# A nanobody on arsenate reductase

The binder covered a helical patch and the adjoining loops of *Salibacter* arsenate reductase, a surface mixing acidic and hydrophobic side chains.

Target (possibly one domain of the protein): MDRKTDNMSNSTTKQISLYLDPESNKGKQTLAYAQSEGLNIKAIDFTKTTLTPTQINRVLEGSGYEMRDLIDLSKLSEVKFPLEEASPQDWVKFLKANPCSLRFPIAFKDDKVVIVKTPMHLVDL

Starting nanobody: QVQLVESGGGLVQAEGSLRLSCLVSGDTFSFSRVGWYRQAPGKQREFVARILGNGRIEYADSVRGRFTISKDNSKKTLYLQMGSLQPEDTAVYYCRLSGWGSYWGQGTQVTVSS

Computed backbone of the complex, before any changes:
């Protein structure tokens, strides 16, 4: 009589959705760190899959950051953008046109979100 | 456009109380970071209290225990209940909304006499 043991457990740790630019140094370092720590991640290239307004709201809600703090401002030197007056719709349109302007990977796990300024920030999830 | 209008400032005796209000126009109030700052004559503007978009509240050490920040999302209004006021609390108090953008009110004067 062959019964599977009920004590066998697969890790069912909740998955981290990790938005990053895979060609960037921060993106590569964050992914390498997550793999070395054995984190359950789904990597999402934010240059191809733009963060939604809802996801951005979650980042801003819980952090000390404003939208302009998430942007590499040096990449705005050739683009006129009204930083002081931009609406949420203006920002979303900007990000769709300029996805590489985001400075940091961003990680989501359930209701938690973290801006990945260094790979070690993933442990706060 | 986002506009912030403070009210409730005035002259009060030491140990007295005041309640400041900030009415915010625009659709982003409920999920924005909202707070109070103050600027005394000849000094730089300093943080007083804030509510993050997720509801977490932070206070400056100098006001912890004496001031209470709150908001009413349905009225788009931010409040600051100020108690045990001292002359050192004399300043212009500014409302701030931040997140997608950064917006300031024009300020309301609070004067605490000894």
């Amino acid at each position: 009589m062959d019964r599977k043991t009920d004590n066998m457990s697969n890790s069912t740790t909740k998955q981290i959705s990790l938005y990053l630019d895979p060609e960037s140094n921060k993106g590569k370092q964050t992914l390498a760190y997550a793999q070395s720590e054995g984190l359950n991640i789904k990597a999402i290239d934010f240059t191809k899959t733009t963060l939604t307004p809802t996801q951005i709201n979650r980042v801003l809600e819980g952090s000390g950051y404003e939208m302009r703090d998430l942007i590499d401002l040096s990449k705005l030197s050739e683009v006129k953008f009204p930083l002081e007056e931009a609406s949420p719709q203006d920002w979303v349109k900007f990000l769709k046109a300029n996805p590489c302007s985001l400075r940091f990977p961003i990680a989501f796990k359930d209701d938690k979100v973290v801006i990945v300024k260094t790979p070690m920030h993933l442990v706060d999830l | 456009q986002v506009q912030l209008v403070e009210s409730g400032g005035g002259l009060v005796q030491a140990e007295g109380s005041l309640r400041l209000s900030c009415l915010v126009s625009g659709d982003t109030f409920s999920f924005s970071r909202v707070g109070w700052y103050r600027q005394a004559p000849g000094k730089q503007r300093e943080f007083v209290a804030r509510i993050l978009g997720n509801g977490r509240i932070e206070y400056a050490d100098s006001v912890r225990g004496r001031f209470t920040i709150s908001k009413d999302n349905s009225k788009k209004t931010l409040y600051l209940q100020m108690g045990s006021l001292q002359p050192e609390d004399t300043a212009v108090y500014y409302c701030r909304l931040s997140g997608w953008g950064s917006y300031w009110g024009q300020g309301t004067q609070v004067t605490v006499s000894s």

Every structure and every effect on binding here came from computer prediction, and none was measured. Numbering is sequential along each chain, not by an antibody scheme.

At the start, binder W100 in CDR3 lay among target P53, I56, L60, M67, P88 and W91 and hydrogen-bonded to N57. Binder G99 paired backbones with target M67, and binder R96 formed a salt bridge with target E66. Binder F31 (CDR1) and N54 (CDR2) both reached target E61.

## The CDR loops around target E61 and E66

G53A/S102P seemed to leave predicted affinity about where it was. In CDR2, A53 made a backbone hydrogen bond to target E61, which glycine had only grazed. In CDR3, P102 settled against target E66 and R68, where serine had just brushed E66. The added contacts brought no clear benefit, and the starting design remained the running best.

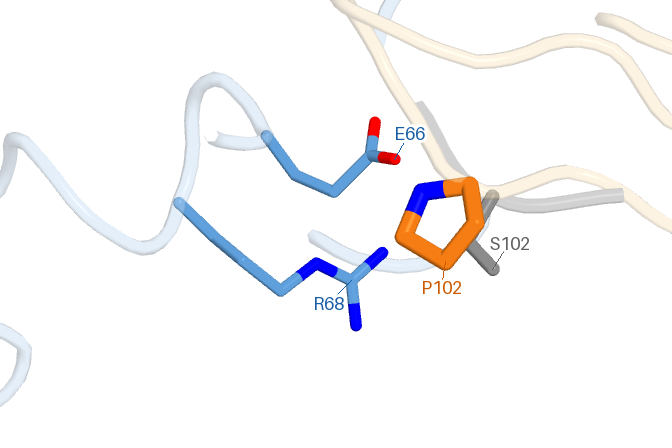
S102P beside target E66 and R68, with the old side chain gray, the new one orange and target residues blue. The close-ups each come from a single predicted structure, whose polar contacts are dashed; the discussion ignores those that don't recur across predictions.

When F31N/L52T/W100V was introduced, the computed verdict was impairment. The mutant could not be placed reliably on the target. Valine is too small to span the hydrophobic site that W100 filled, a plausible cause, but the swaps also removed the F31 ring from target N57 and E61 and shortened binder residue 52.

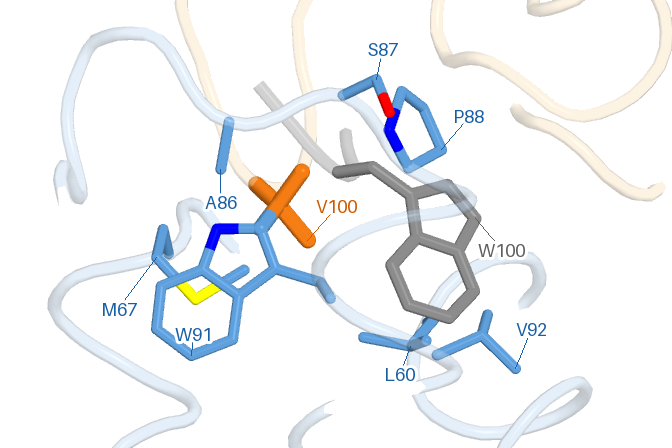
W100V among target L60, M67, P88, W91 and V92.

A single swap, L52F, was made in CDR2, and the predicted outcome was an improvement. Leucine had hardly reached target E61, whereas phenylalanine lay against both E61 and G64. Binder R33 also gained hydrogen bonds to the backbone of target L60 and Y65, and binder G53 bonded to E61. The broader ring probably seated the loops more snugly. This mutant became the running best.

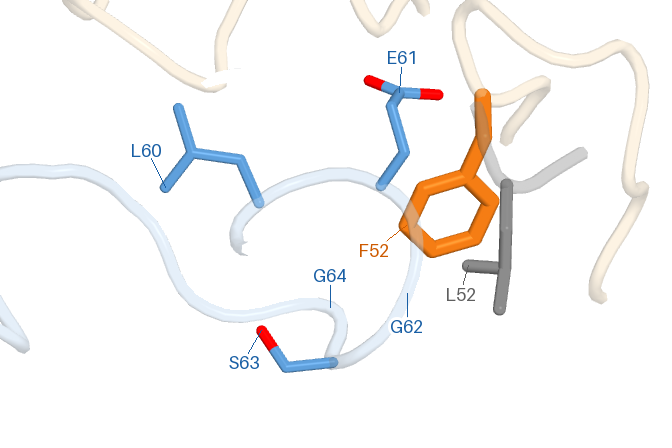
L52F beside target L60 through G64.

Where N54H/Y103F was made, modelled affinity was roughly preserved. H54 kept asparagine's backbone hydrogen bond to target E61 and added side-chain contact and another bond there. In CDR3, F103 lost tyrosine's bond to the backbone of target E85 but rested against E84 and E85. Gains and losses may have cancelled, and neither swap was kept.

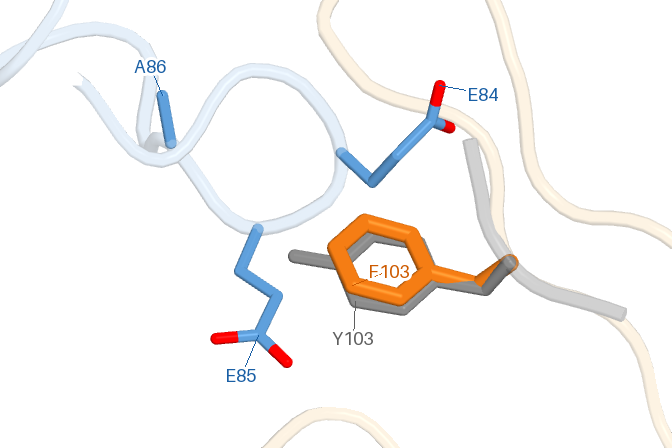
Y103F beside target E84, E85 and A86.

Mutant F52L/S98N/G101K, assessed against the target, showed a large loss in predicted affinity. No dependable binding arrangement emerged. Reverting F52 gave up the ring against target E61 and G64, but leucine had been workable at the start. Suspicion therefore also fell on the CDR3 swaps, which enlarged two small residues lying close to target E66 and the loop around E84.

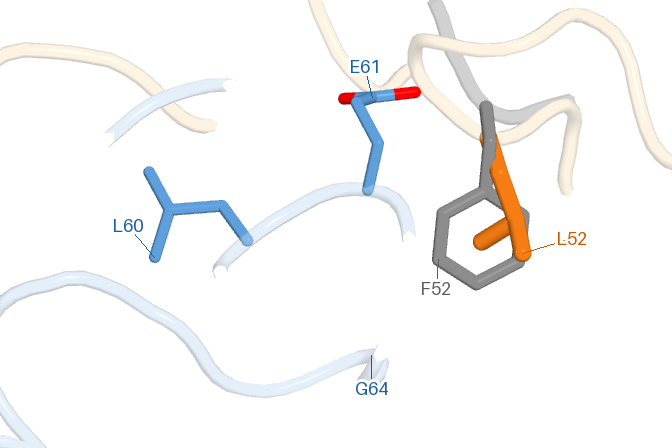
F52L near target L60, E61 and G64, with the mutant laid onto the earlier design's pose.

G53N appeared to leave computed affinity essentially unchanged. Asparagine retained the backbone hydrogen bond to target E61 and leaned against that residue. Elsewhere, binder F31 reached target P88, while binder S102 lost a bond to target E84. A modest polar side chain seemed to fit here without helping, and glycine stayed.

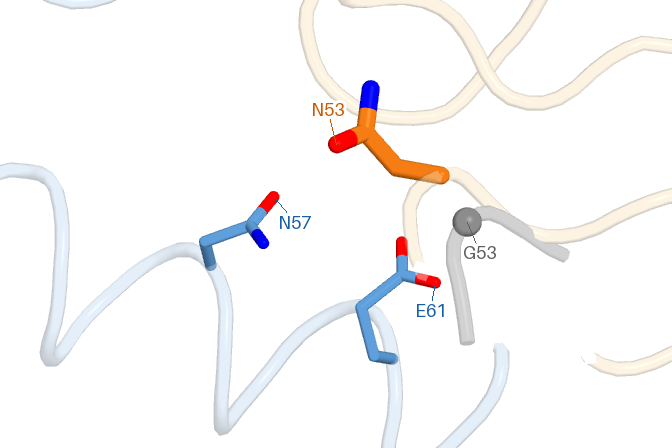
G53N beside target N57 and E61.

## The tip of CDR3

With N54R/W100F introduced, the predicted verdict was severe impairment. The model found no convincing placement. Phenylalanine is aromatic, but it is smaller than tryptophan and lacks the ring NH that can donate a hydrogen bond to target N57. That may explain the loss, although the long arginine replacing N54 beside target E61 could have contributed.

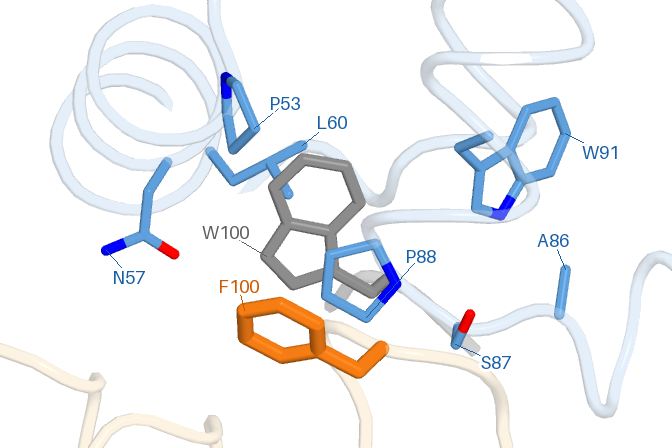
W100F among target P53, N57, L60, P88 and W91, with the mutant laid onto the earlier design's pose.

The binder next received W100R/G101V/S102I, and the modelled outcome was a steep decline. Its position on the target was again uncertain. The swaps put a charge in place of the tryptophan at a hydrophobic site, a branched residue in place of a flexible glycine, and isoleucine where serine had hydrogen-bonded to target E84. Any of these could have disrupted the loop.

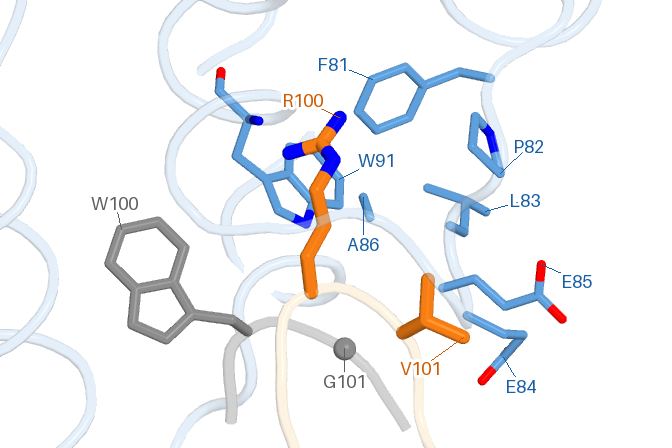
W100R and G101V near target F81 through A86 and W91, with the mutant laid onto the earlier design's pose.

## CDR1, CDR2 and the surface from target P53 to Q89

Where T28G/Y103F was made, predicted affinity climbed. T28 in CDR1 had made no consistent contact, and glycine only skimmed target P88. F103 stayed against target E85 without tyrosine's hydrogen bond. The larger changes were nearby: binder D27 bonded to target S87 and the Q89 backbone, and framework V2 met S87, while binder R33 and F52 left target G64. Glycine may have let CDR1 move closer, though neither swap was tested alone. Both entered the running best.

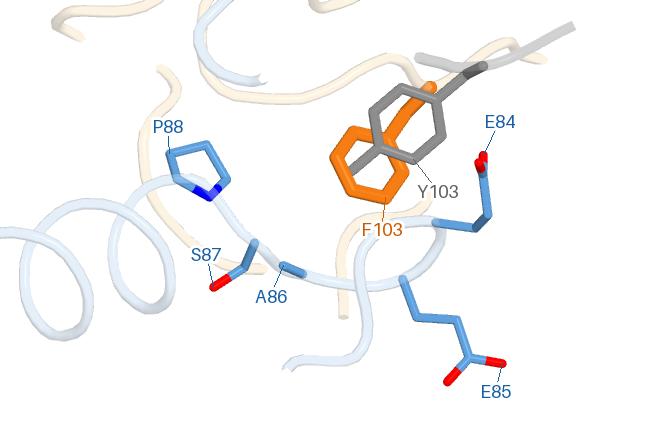
Y103F along target E84 through P88.

Mutant G53L showed a large loss in computed affinity. Where glycine had lightly touched target N57 and E61, leucine pressed against N57 and made a backbone bond to E61. However, binder D27 lost its bond to target Q89, F31 its bond to target N57, and R33 its salt bridge with target E66. Alanine and asparagine had been tolerated in earlier designs, so leucine's greater bulk may have displaced CDR1. It was dropped.

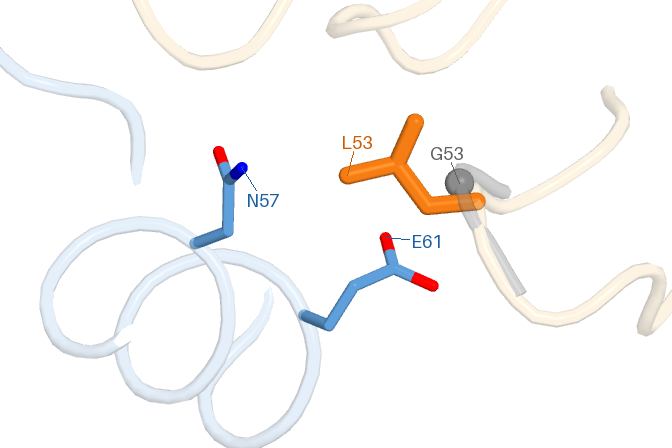
G53L beside target N57 and E61, with the old binder laid onto the new pose.

F31L/S32A/N54H appeared to leave predicted affinity higher. L31 kept the backbone hydrogen bond to target N57 but lay against P53, whereas phenylalanine had faced P88, Q89 and V92. A32, like serine, only brushed target P88. Binder residue 54 left target E61, and as histidine it lay along T54, N57 and R58, bonding to the T54 backbone. Since N54H had appeared in a neutral pair earlier, its new helix contacts may have depended on the surrounding swaps. All three joined the running best.

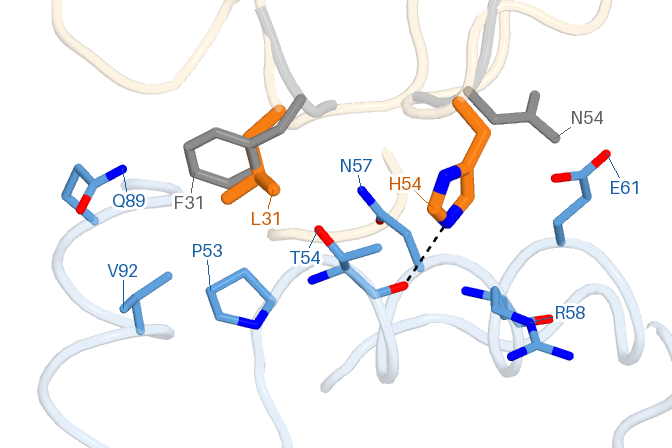
F31L and N54H with target P53, T54, N57, R58, E61, Q89 and V92.

When R33S was introduced, the modelled verdict was little change. Serine made no lasting contact, giving up arginine's bonds to the backbone of target L60 and Y65 and its salt bridge with E66. Binder R96 picked up a salt bridge with E66, which may have compensated. R33 was retained.

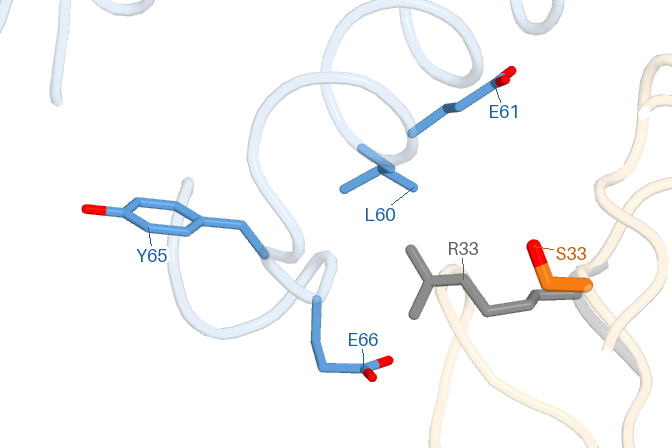
R33S near target L60, E61, Y65 and E66.

The swap G28F was made in CDR1, and the predicted outcome was a sharp decline. The ring rested on target P88, which glycine had merely skimmed, but binder D27 lost its bonds to target S87 and Q89, and binder R33 its bond to Y65. New backbone bonds from binder G53 and W100 did not make up for this. The ring probably held CDR1 away from the target loop.

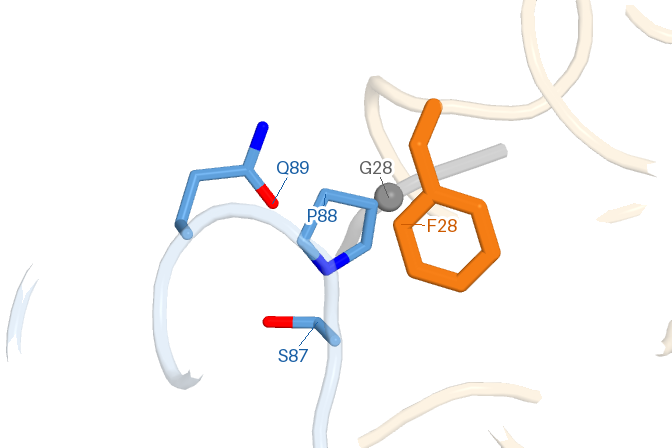
G28F beside target S87, P88 and Q89.

## The flanks of the site, at target E61 and S87

Where R33Y/F52I was made, computed affinity fell steeply. No reliable complex was obtained. The swaps removed arginine's polar links to target L60, Y65 and E66, along with the ring against E61. Because serine had been tolerated at 33, tyrosine's bulk or the branched isoleucine was a likelier cause than the missing charge.

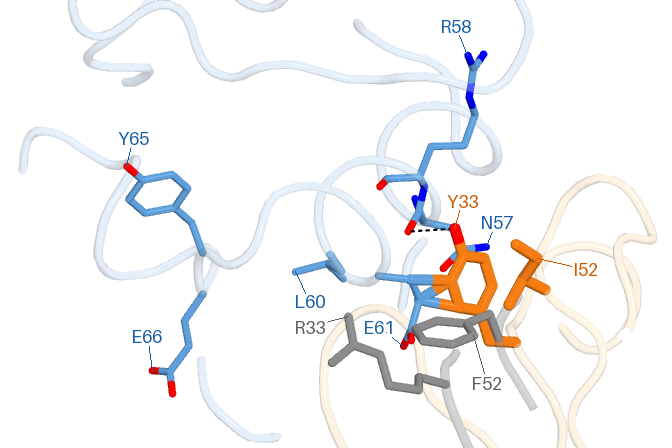
R33Y and F52I near target N57, R58, L60, E61, Y65 and E66.

Mutant F52I/H54N/F103Y showed a large loss in predicted affinity. I52 still met target E61, but N54 lost histidine's hold on T54, N57 and R58. Y103 bonded to the backbone of target A86 in place of phenylalanine's contacts along E85, A86 and S87. Binder D27 also lost its bonds to S87 and Q89. Several regions loosened together, so no single swap could be blamed.

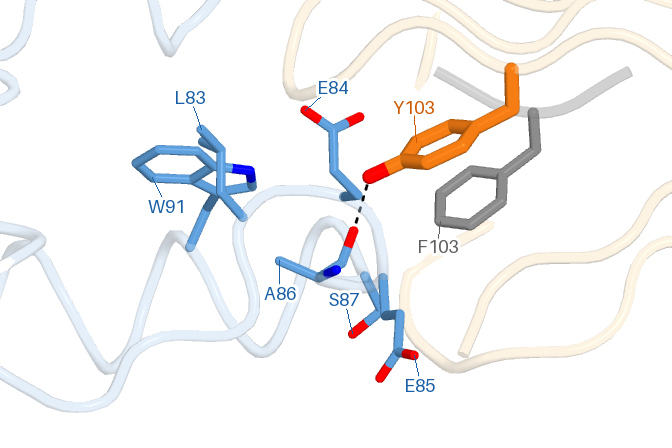
F103Y near target L83 through S87 and W91.

D27S seemed to leave modelled affinity lower. Serine still touched target Q89 but lost aspartate's hydrogen bonds to S87 and the Q89 backbone. This single swap suggested that the carboxylate, a longer and better hydrogen-bond acceptor, helped secure CDR1. D27 stayed.

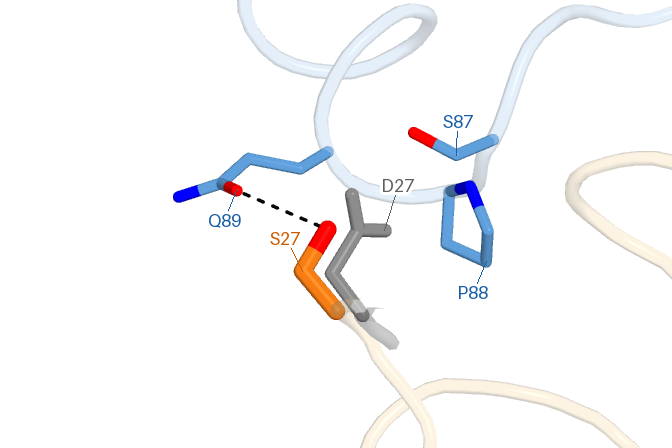
D27S beside target S87, P88 and Q89.

With F52D introduced, the predicted verdict was impairment. Aspartate still touched target E61, as the ring had, but placed one negative charge beside another. Binder R56 lost its salt bridge with E61, and binder R33 its bond to target Y65. Repulsion was the likely cause, and F52 stayed.

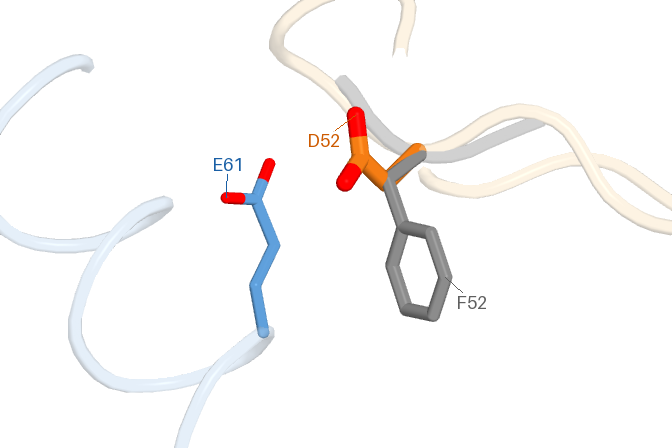
F52D beside target E61.

## The whole interface

The best design overall carried T28G/F31L/S32A/L52F/N54H/Y103F. It was predicted to bind far better than the start, with a confidently modelled interface.

Final nanobody: QVQLVESGGGLVQAEGSLRLSCLVSGDGFSLARVGWYRQAPGKQREFVARIFGHGRIEYADSVRGRFTISKDNSKKTLYLQMGSLQPEDTAVYYCRLSGWGSFWGQGTQVTVSS

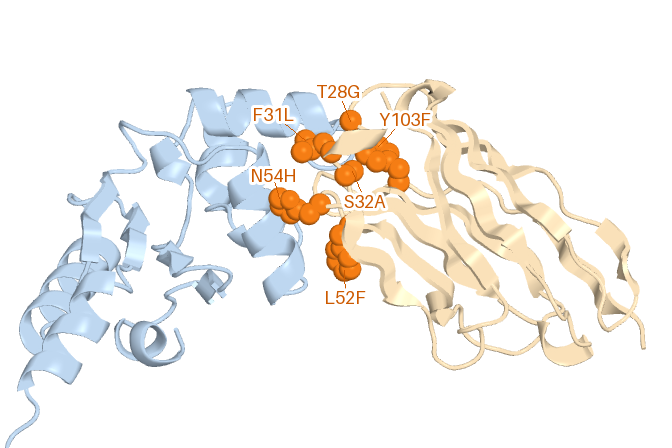
The final complex, with the target pale blue, the binder pale orange and side chains that differ from the start as orange spheres.

The predictions favored tryptophan at binder 100, filling the site lined by target P53, I56, L60, M67, P88, W91 and V92, with G99 bonding to the M67 backbone beside it. Every mutant lacking W100 fared worse, although each carried other swaps.

Near target E61, they favored phenylalanine at binder 52, with R56 supplying a salt bridge. At target S87 and Q89, they favored aspartate at binder 27 with glycine next to it. L31 and H54 on the target helix and F103 along the loop were favored only as parts of combinations. R33 made several polar contacts but could give way to serine.

The predictions argued against an acid at binder 52, bulky hydrophobic side chains at 28 or 53, and rebuilding the tip of CDR3. A new local contact was a poor trade when neighbouring residues lost their hydrogen bonds.